Redesigning a minibinder against a DUF403 domain protein

Target, a DUF403 domain-containing protein from Sulfolobaceae (possibly one domain of it): MIKSTAYKVYWTGRYLERIENIARFGVYLANNGISIQEMNNILGVKDAFLYISNEFQLLREDIRGFGDEAVMNALSSLETTIYAKRDNLSKYFADILNTIIYLENMVEENLKPQFVSIMPKKQEEIGSQEKIKKS
Starting binder, a minibinder of 79 residues: MSNLKFIVSLFGLLLKEVDYDEDEEFFNKAIKFFFKLVSERAIKSDEEAKKEFEEFVKNNDFTEKQKEILKKALDLFFQ

Co-folded model of the target and the binder:
């Protein structure tokens, strides 16, 4: 795996975790009748919706460096939930949470083949970090 | 907890502790080994994973620094 891809995988994981954590807390707080203004204060963010969309844009930039079709389709589904109507906060955050968990599963499945050669060569020939080139 | 959360933590550890430009073979060997442990997590005990780790270290000529990094990664795996 080349150095730039390793950083993209790491930061993809960090952005996924940030969005998941906010969505999970958002479900809990919405189910307890907490307003969005109070949620922002509790979560320590200026605007939870803006936070999620900004983190998603960073996620999308990095995940494109290694994501396959299944990952990119899951990412598109997450984008749809992030920009959906927010008239029911519990549903809004729950849809993001469910969709990001699915994306996490697709990322995990995508990463498995990248550590094992899919070519008929021996794995010790991976010496100085040969991966499928994307950039 | 989750397999992906461990994988991300593993990359964080290795990117911090390993000089990639000097030691990319070790970096990739470590990732391959721990990804194998992740894939077997549902069917192997912690004791079996520790035995596989000991064999991995025994079968390779790792430096003492490399062994310290691998032990930190194993500790993350069992969190």
């Amino acid at each position: 795996m080349i150095k730039s891809t390793a950083y993209k995988v790491y930061w993809t994981g960090r952005y996924l975790e940030r969005i998941e954590n906010i969505a999970r807390f958002g479900v809990y707080l919405a189910n307890n009748g907490i307003s969005i203004q109070e949620m922002n204060n509790i979560l320590g963010v200026k605007d939870a919706f803006l936070y999620i969309s900004n983190e998603f844009q960073l996620l999308r930039e990095d995940i494109r460096g290694f994501g396959d079709e299944a990952v990119m389709n899951a990412l598109s589904s997450l984008e749809t939930t992030i920009y959906a109507k927010r008239d029911n906060l519990s549903k809004y955050f729950a849809d993001i949470l469910n969709t990001i968990i699915y994306l996490e599963n697709m990322v995990e499945e995508n990463l498995k083949p990248q550590f094992v050669s899919i070519m008929p060569k021996k794995q010790e020939e991976i010496g100085s970090q040969e991966k499928i080139k994307k950039s | 907890m989750s397999n992906l959360k461990f994988i991300v933590s593993l990359f964080g550890l290795l990117l911090k502790e390993v000089d990639y430009d000097e030691d990319e073979e070790f970096f990739n060997k470590a990732i391959k080994f721990f990804f194998k442990l992740v894939s077997e997590r549902a069917i192997k005990s912690d004791e079996e994973a520790k035995k596989e780790f000991e064999e991995f270290v025994k079968n390779n000529d790792f430096t003492e620094k490399q062994k310290e990094i691998l032990k930190k990664a194993l500790d993350l795996f069992f969190q």

The site on the target combines one face of an N-terminal helix (K3, A6, Y7, V9, Y10, G13, R14, E17) with the chain end at M1 and I2, part of a second helix (E104, V107, E108), and the loop from L111 to S117. It is a mixed surface: greasy and aromatic in the middle, with charges around it.

The starting binder meets it with two helices and the loop between them. On helix 1, N3 hydrogen-bonds E108, L4 rests on E104, V8 on Y10 and G13, F11 on M1, V9, Y10 and F115, and L15 on A6, Y7 and Y10. In the loop, the side chain of Y20 hydrogen-bonds the backbone of M1 and K3, while D21 forms a salt bridge with K3. On helix 2, F27 meets A6, N28 hydrogen-bonds the backbone of M1, I31 touches F115, and F35 covers L111, K112 and F115.

All of these structures, and every change in binding below, are predictions, not measurements. Each variant is built on the best design so far, the incumbent.

1. The first variant is G12V, on helix 1 of the binder. It is predicted to leave the binder's hold on the target much looser than the incumbent's. G12 only grazes the target's Y10, and with valine there the model no longer settles on a believable docked arrangement. A likely reason is bulk: glycine has no side chain, and valine needs room beside Y10. The incumbent stands.

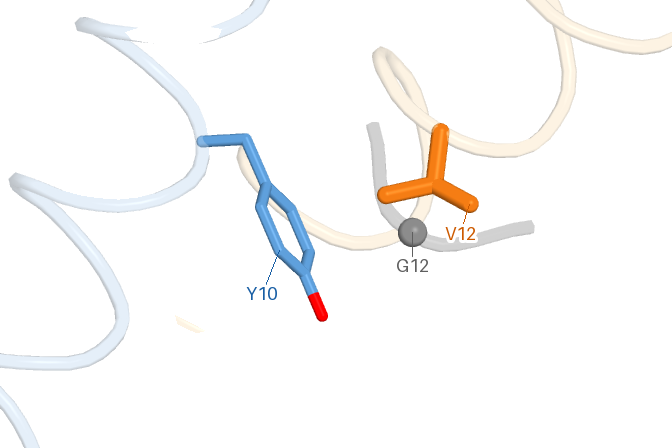
G12V beside the target's Y10, with the old side chain in gray, the new one in orange and the target in blue. These views use one predicted model apiece and draw its polar contacts as dashes; only those that persist from model to model count as bonds in the text.

2. Now, when it comes to V8R + E24D + I31L + K32E, predicted binding to the target gets much worse. V8 sits on Y10 and G13, and I31 on F115; K32 brushes F115, and E24 has no steady partner. No trustworthy pose survives. Arginine at 8 would put a positive charge near the target's R14, which may hurt, but four swaps came together and none can be blamed alone. The incumbent is unchanged.

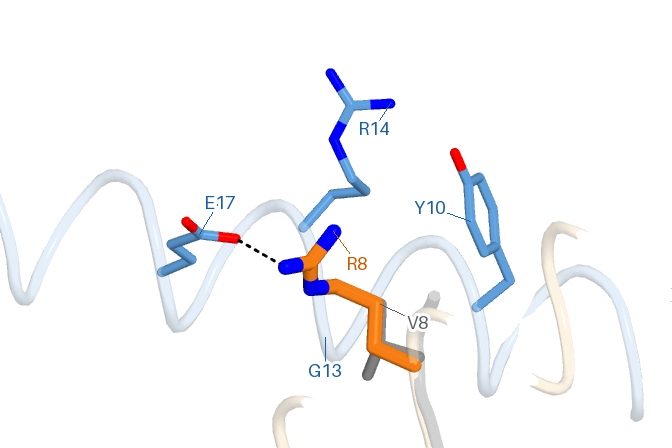
V8R, drawn with the target's Y10, G13, R14 and E17.

3. The L15K + Y20F + E24D + N28S variant is likely to bind the target far less avidly than the incumbent. L15 lies against A6, Y7 and Y10, and Y20 and N28 both hydrogen-bond the target's backbone near its start. The swaps put a charge on a greasy contact, strip the hydroxyl from Y20 and shorten N28, and the model loses its confidence in the docking. The damage is probably shared, though its split is unknown. The incumbent stays.

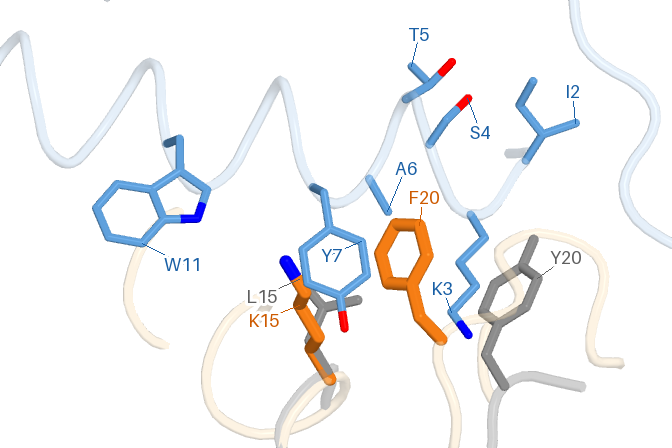
L15K and Y20F, laid onto the earlier design's pose, near the target's K3, A6 and Y7.

4. Y20R + F27W + K32R + F35V is predicted to leave the binder holding the target much more loosely than the incumbent does. Before the swaps, Y20 reaches M1, I2 and K3, F27 meets A6, and F35 covers L111, K112 and F115. Afterwards there is no dependable pose to read. Valine offers less surface than phenylalanine at 35, and arginine brings positive charge towards K3, but this variant cannot separate the two. Nothing is carried forward.

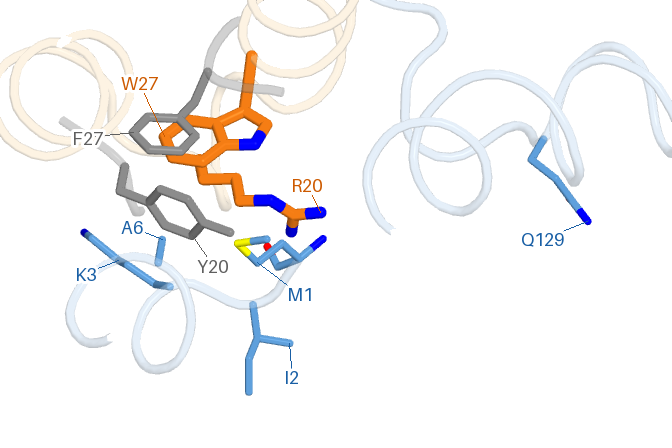
Y20R and F27W, drawn with the target's M1, I2, K3 and A6.

5. Now for Y20R alone: predicted binding to the target gets worse. The arginine finds no steady partner, so the hydrogen bonds to the backbone of M1 and K3 go, along with the packing on I2 and K3. The pose shifts, and F11 loses Y10, L15 loses Y7, and D21 loses its salt bridge with K3. Like charge between R20 and K3 plausibly contributes. This swap is costly by itself, and the incumbent keeps Y20.

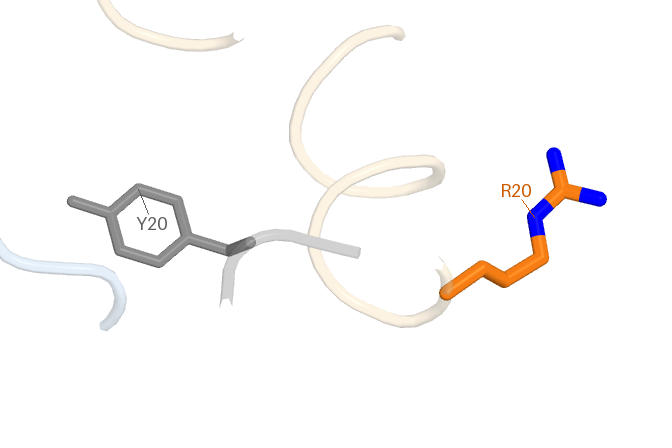
Y20R, with the old binder laid onto the new pose and no target residue close enough to be drawn.

6. The E25A variant is likely to bind the target about as well as the incumbent. E25 is on helix 2 and has no steady target contact, and neither does the alanine that replaces it. The pose moves a little and F35 loses L111, yet the prediction hardly changes. That fits a side chain that does little at the interface. The swap is not kept.

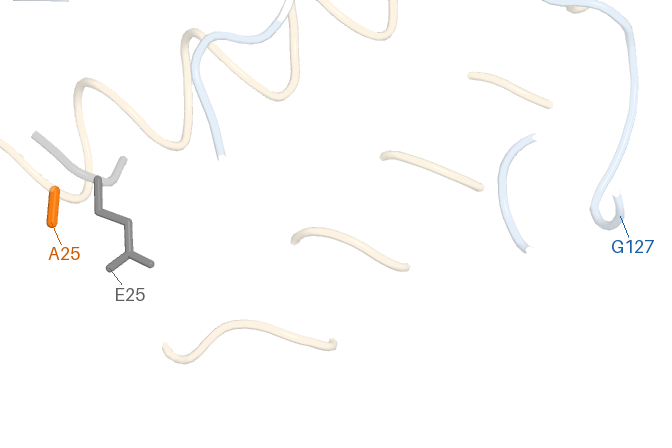
E25A, drawn with the target's G127.

7. K32A, also on helix 2, is predicted to leave the binder's hold on the target tighter than the incumbent's. Lysine and alanine alike only skim F115, so the contacts don't explain the gain. K32A is carried forward, and the design bearing it is the new incumbent.

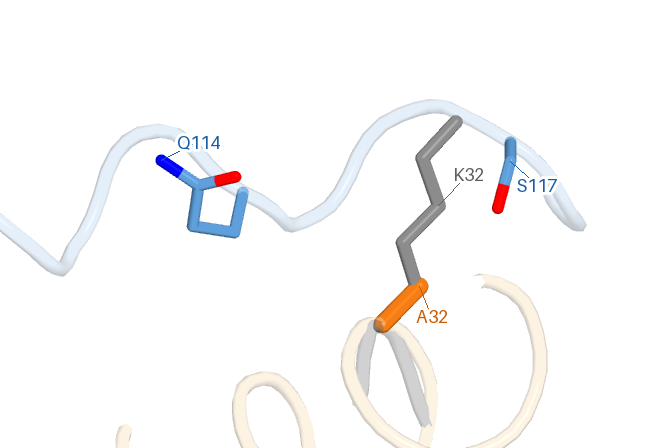
K32A, with the old binder laid onto the new pose, near the target's Q114 and S117.

8. Now, when it comes to F11R, predicted binding to the target gets much worse. In the incumbent, F11 is in the middle of helix 1's contact face, against M1, A6, V9 and Y10. With arginine there, the model finds no pose it can trust. The likely reason is polarity: a charged side chain is a poor match for such a greasy patch. The incumbent keeps F11.

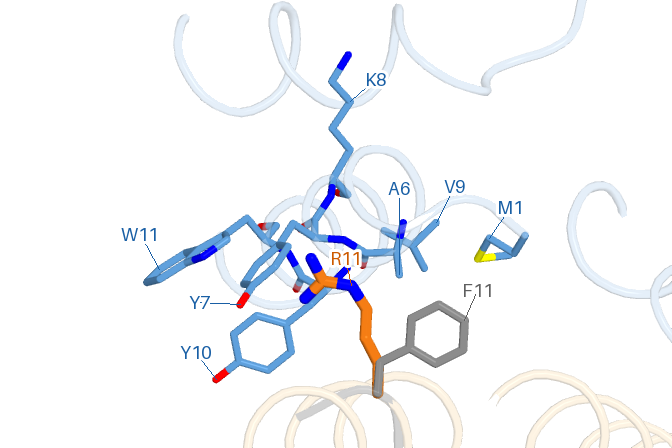
F11R, laid onto the earlier design's pose, among the target's M1, A6, V9 and Y10.

9. The K36V variant is likely to bind the target about as well as the incumbent. K36, towards the end of helix 2, merely brushes F115, and valine loses even that as the pose shifts. Little was at stake in this contact, which probably explains the small effect. The swap is left behind.

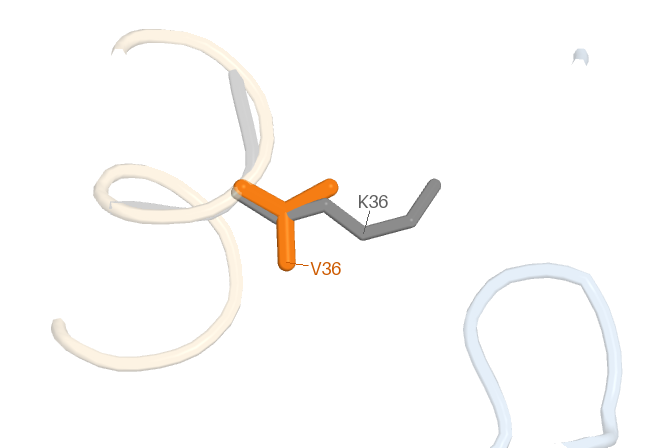
K36V, with the old binder laid onto the new pose and no target residue close enough to be drawn.

10. L4H + N28M + F35A + K36W is predicted to leave the binder's grip on the target far looser than the incumbent's. Here L4 sits on E104, N28 hydrogen-bonds the backbone of M1, and F35 covers L111 and F115. Methionine cannot replace the side-chain hydrogen bond of N28, and alanine gives up most of the surface of F35. Either could matter, but the four swaps are tested only as a group, and no confident docking remains. The incumbent holds.

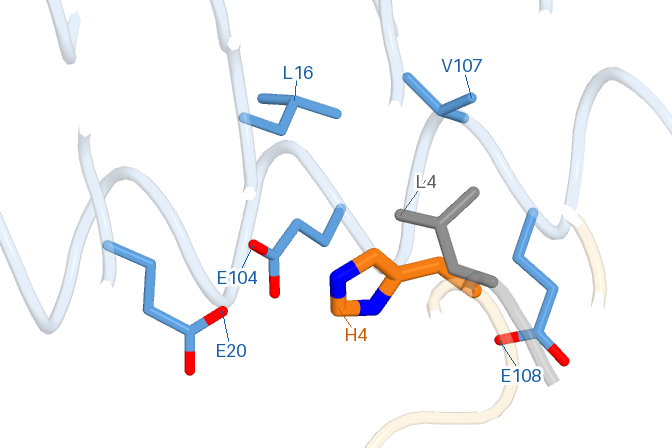
L4H, drawn with the target's E104, V107 and E108.

11. Now for N59L: predicted binding to the target stays about where it was. N59 is on helix 3, away from the target, and neither asparagine nor leucine makes a steady contact. A swap this remote would be expected to matter little. It is not adopted.

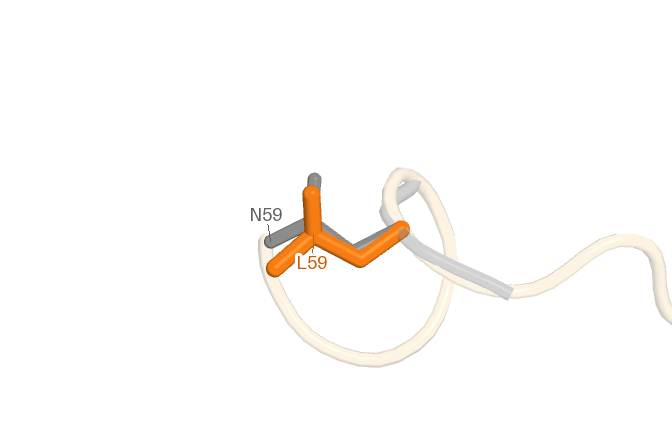
N59L, with the old binder laid onto the new pose and no target residue close enough to be drawn.

12. The I7F variant is likely to bind the target far less avidly than the incumbent. I7, on helix 1, just grazes L111, and so does the phenylalanine. The pose shifts, however, and F35 loses its own contact with L111. The larger ring may crowd this spot, though the contacts account for only part of so large a drop. I7 stays.

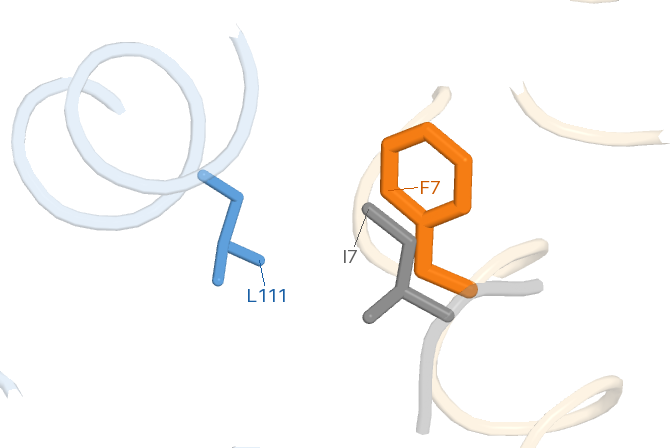
I7F beside the target's L111.

13. D21N, in the loop, is predicted to leave the binder holding the target much more loosely than the incumbent does. D21 lies lightly against K3 in the incumbent's pose, and asparagine loses that touch. A32 gains I118, which does not make up for it. The swap removes a negative charge facing a lysine, a plausible reason for the loss. The incumbent retains D21.

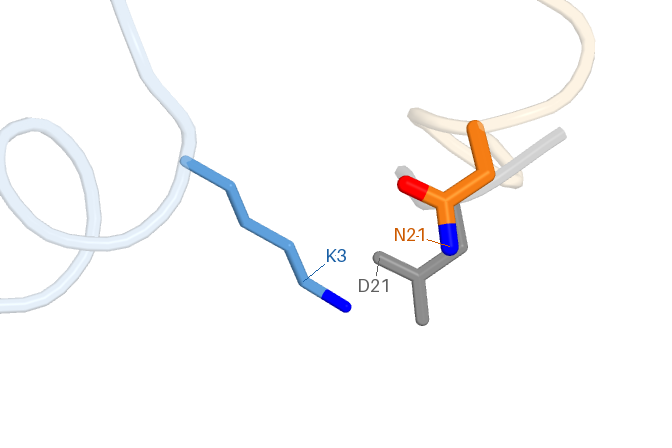
D21N near the target's K3.

14. Now, when it comes to F11L, predicted binding to the target gets better. Leucine keeps V9 and Y10 but gives up M1 and A6. As the pose shifts, I31 and F35 both take up M1 and L4 gains V107, while F35 loses L111. Leucine is smaller but still greasy, so it probably suits the patch while letting its neighbours settle closer. F11L joins K32A in the new incumbent.

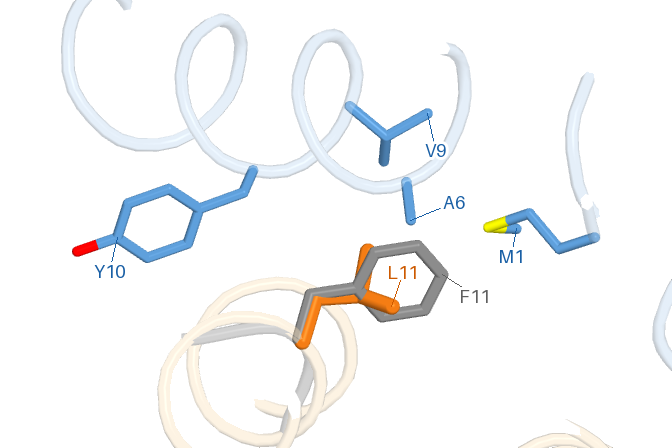
F11L, with the old binder laid onto the new pose, near the target's M1, A6, V9 and Y10.

15. The V8T + S9E + I31Y + F35Y variant is likely to bind the target more avidly than the incumbent. T8 keeps Y10 and G13 and adds R14. Y31 keeps M1, adds P113 and hydrogen-bonds the backbone of L111. Y35 trades M1, F115 and I118 for L111, K112 and P113, plus a hydrogen bond to the backbone of E108. E9 lies near E17, a like-charge pairing that looks unhelpful, while K5 gains a salt bridge with E17. The tyrosines can pair ring packing with hydrogen bonding, a likely help, but the credit belongs to the group. All four swaps are carried forward.

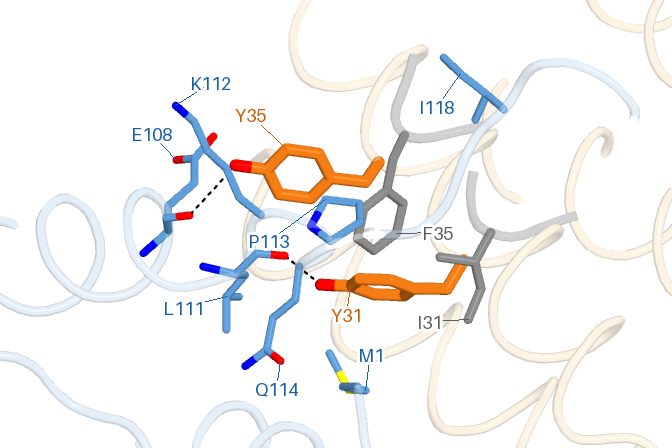
I31Y and F35Y, drawn with the target's M1, E108, L111, K112 and P113.

16. L15Y is predicted to leave the binder's hold on the target looser than the incumbent's. L15 touches A6, Y7 and Y10; tyrosine keeps only Y7 and adds K3. The pose shifts, costing T8 its contacts with Y10 and R14 and L11 its contact with Y10, despite new contacts elsewhere. The bulkier ring probably fits less well here. L15 is retained.

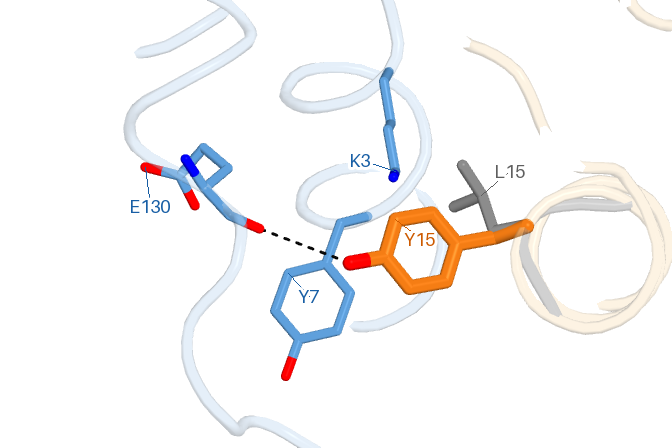
L15Y, with the old binder laid onto the new pose, near the target's K3 and Y7.

17. Now for K29E: predicted binding to the target stays about where it was. K29 skims V116 and S117 from helix 2, and glutamate loses both as the pose shifts slightly. Such a light contact probably contributes little, whatever the charge. The incumbent remains.

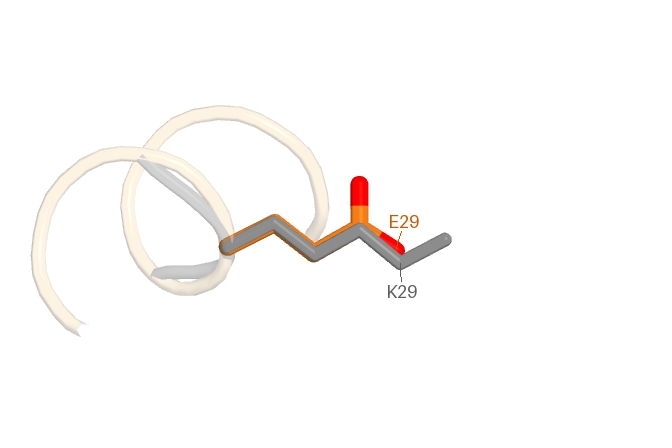
K29E, with the old binder laid onto the new pose and no target residue close enough to be drawn.

The best design overall is therefore the incumbent from variant 15, which carries V8T, S9E, F11L, I31Y, K32A and F35Y. It is predicted to bind far better than the starting binder, with a confident interface.

Final binder: MSNLKFITELLGLLLKEVDYDEDEEFFNKAYAFFYKLVSERAIKSDEEAKKEFEEFVKNNDFTEKQKEILKKALDLFFQ

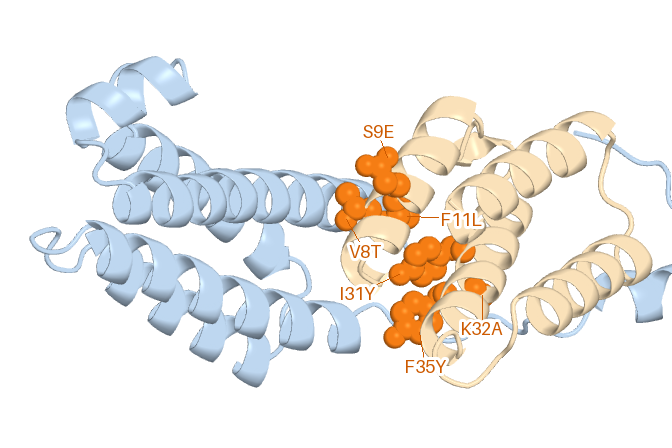
The whole final complex, with the target in pale blue, the binder in pale orange and the side chains that differ from the start as orange spheres.

What this target wants from a binder, as far as the predictions go, is a greasy ridge on helix 1, a precise loop and a helix 2 that can both pack and hydrogen-bond. Position 11 favors a compact nonpolar side chain: leucine is preferred to phenylalanine, and arginine does badly. Position 15 favors leucine, since tyrosine alone weakens the prediction and lysine appears only in a failed group. G12 is best left without a side chain, and I7 without extra bulk.

In the loop, Y20 earns its place through both its ring and its hydrogen bonds to the backbone of M1 and K3, and D21 through its negative charge near K3. On helix 2, tyrosines at 31 and 35 suit the stretch from L111 to P113, and threonine at 8 on helix 1 suits Y10, G13 and R14, though these were favored only together, along with S9E. N28 probably deserves keeping for its hydrogen bond to M1, but it was changed only within groups that failed. Alanine is favored at 32 for reasons the contacts don't show.

The predictions advise against charge in the greasy center, positive charge at position 20 near K3, and larger rings at 7 or 15. Positions 25, 29, 36 and 59 tolerate the single swaps tried there, so they offer little to gain at the interface.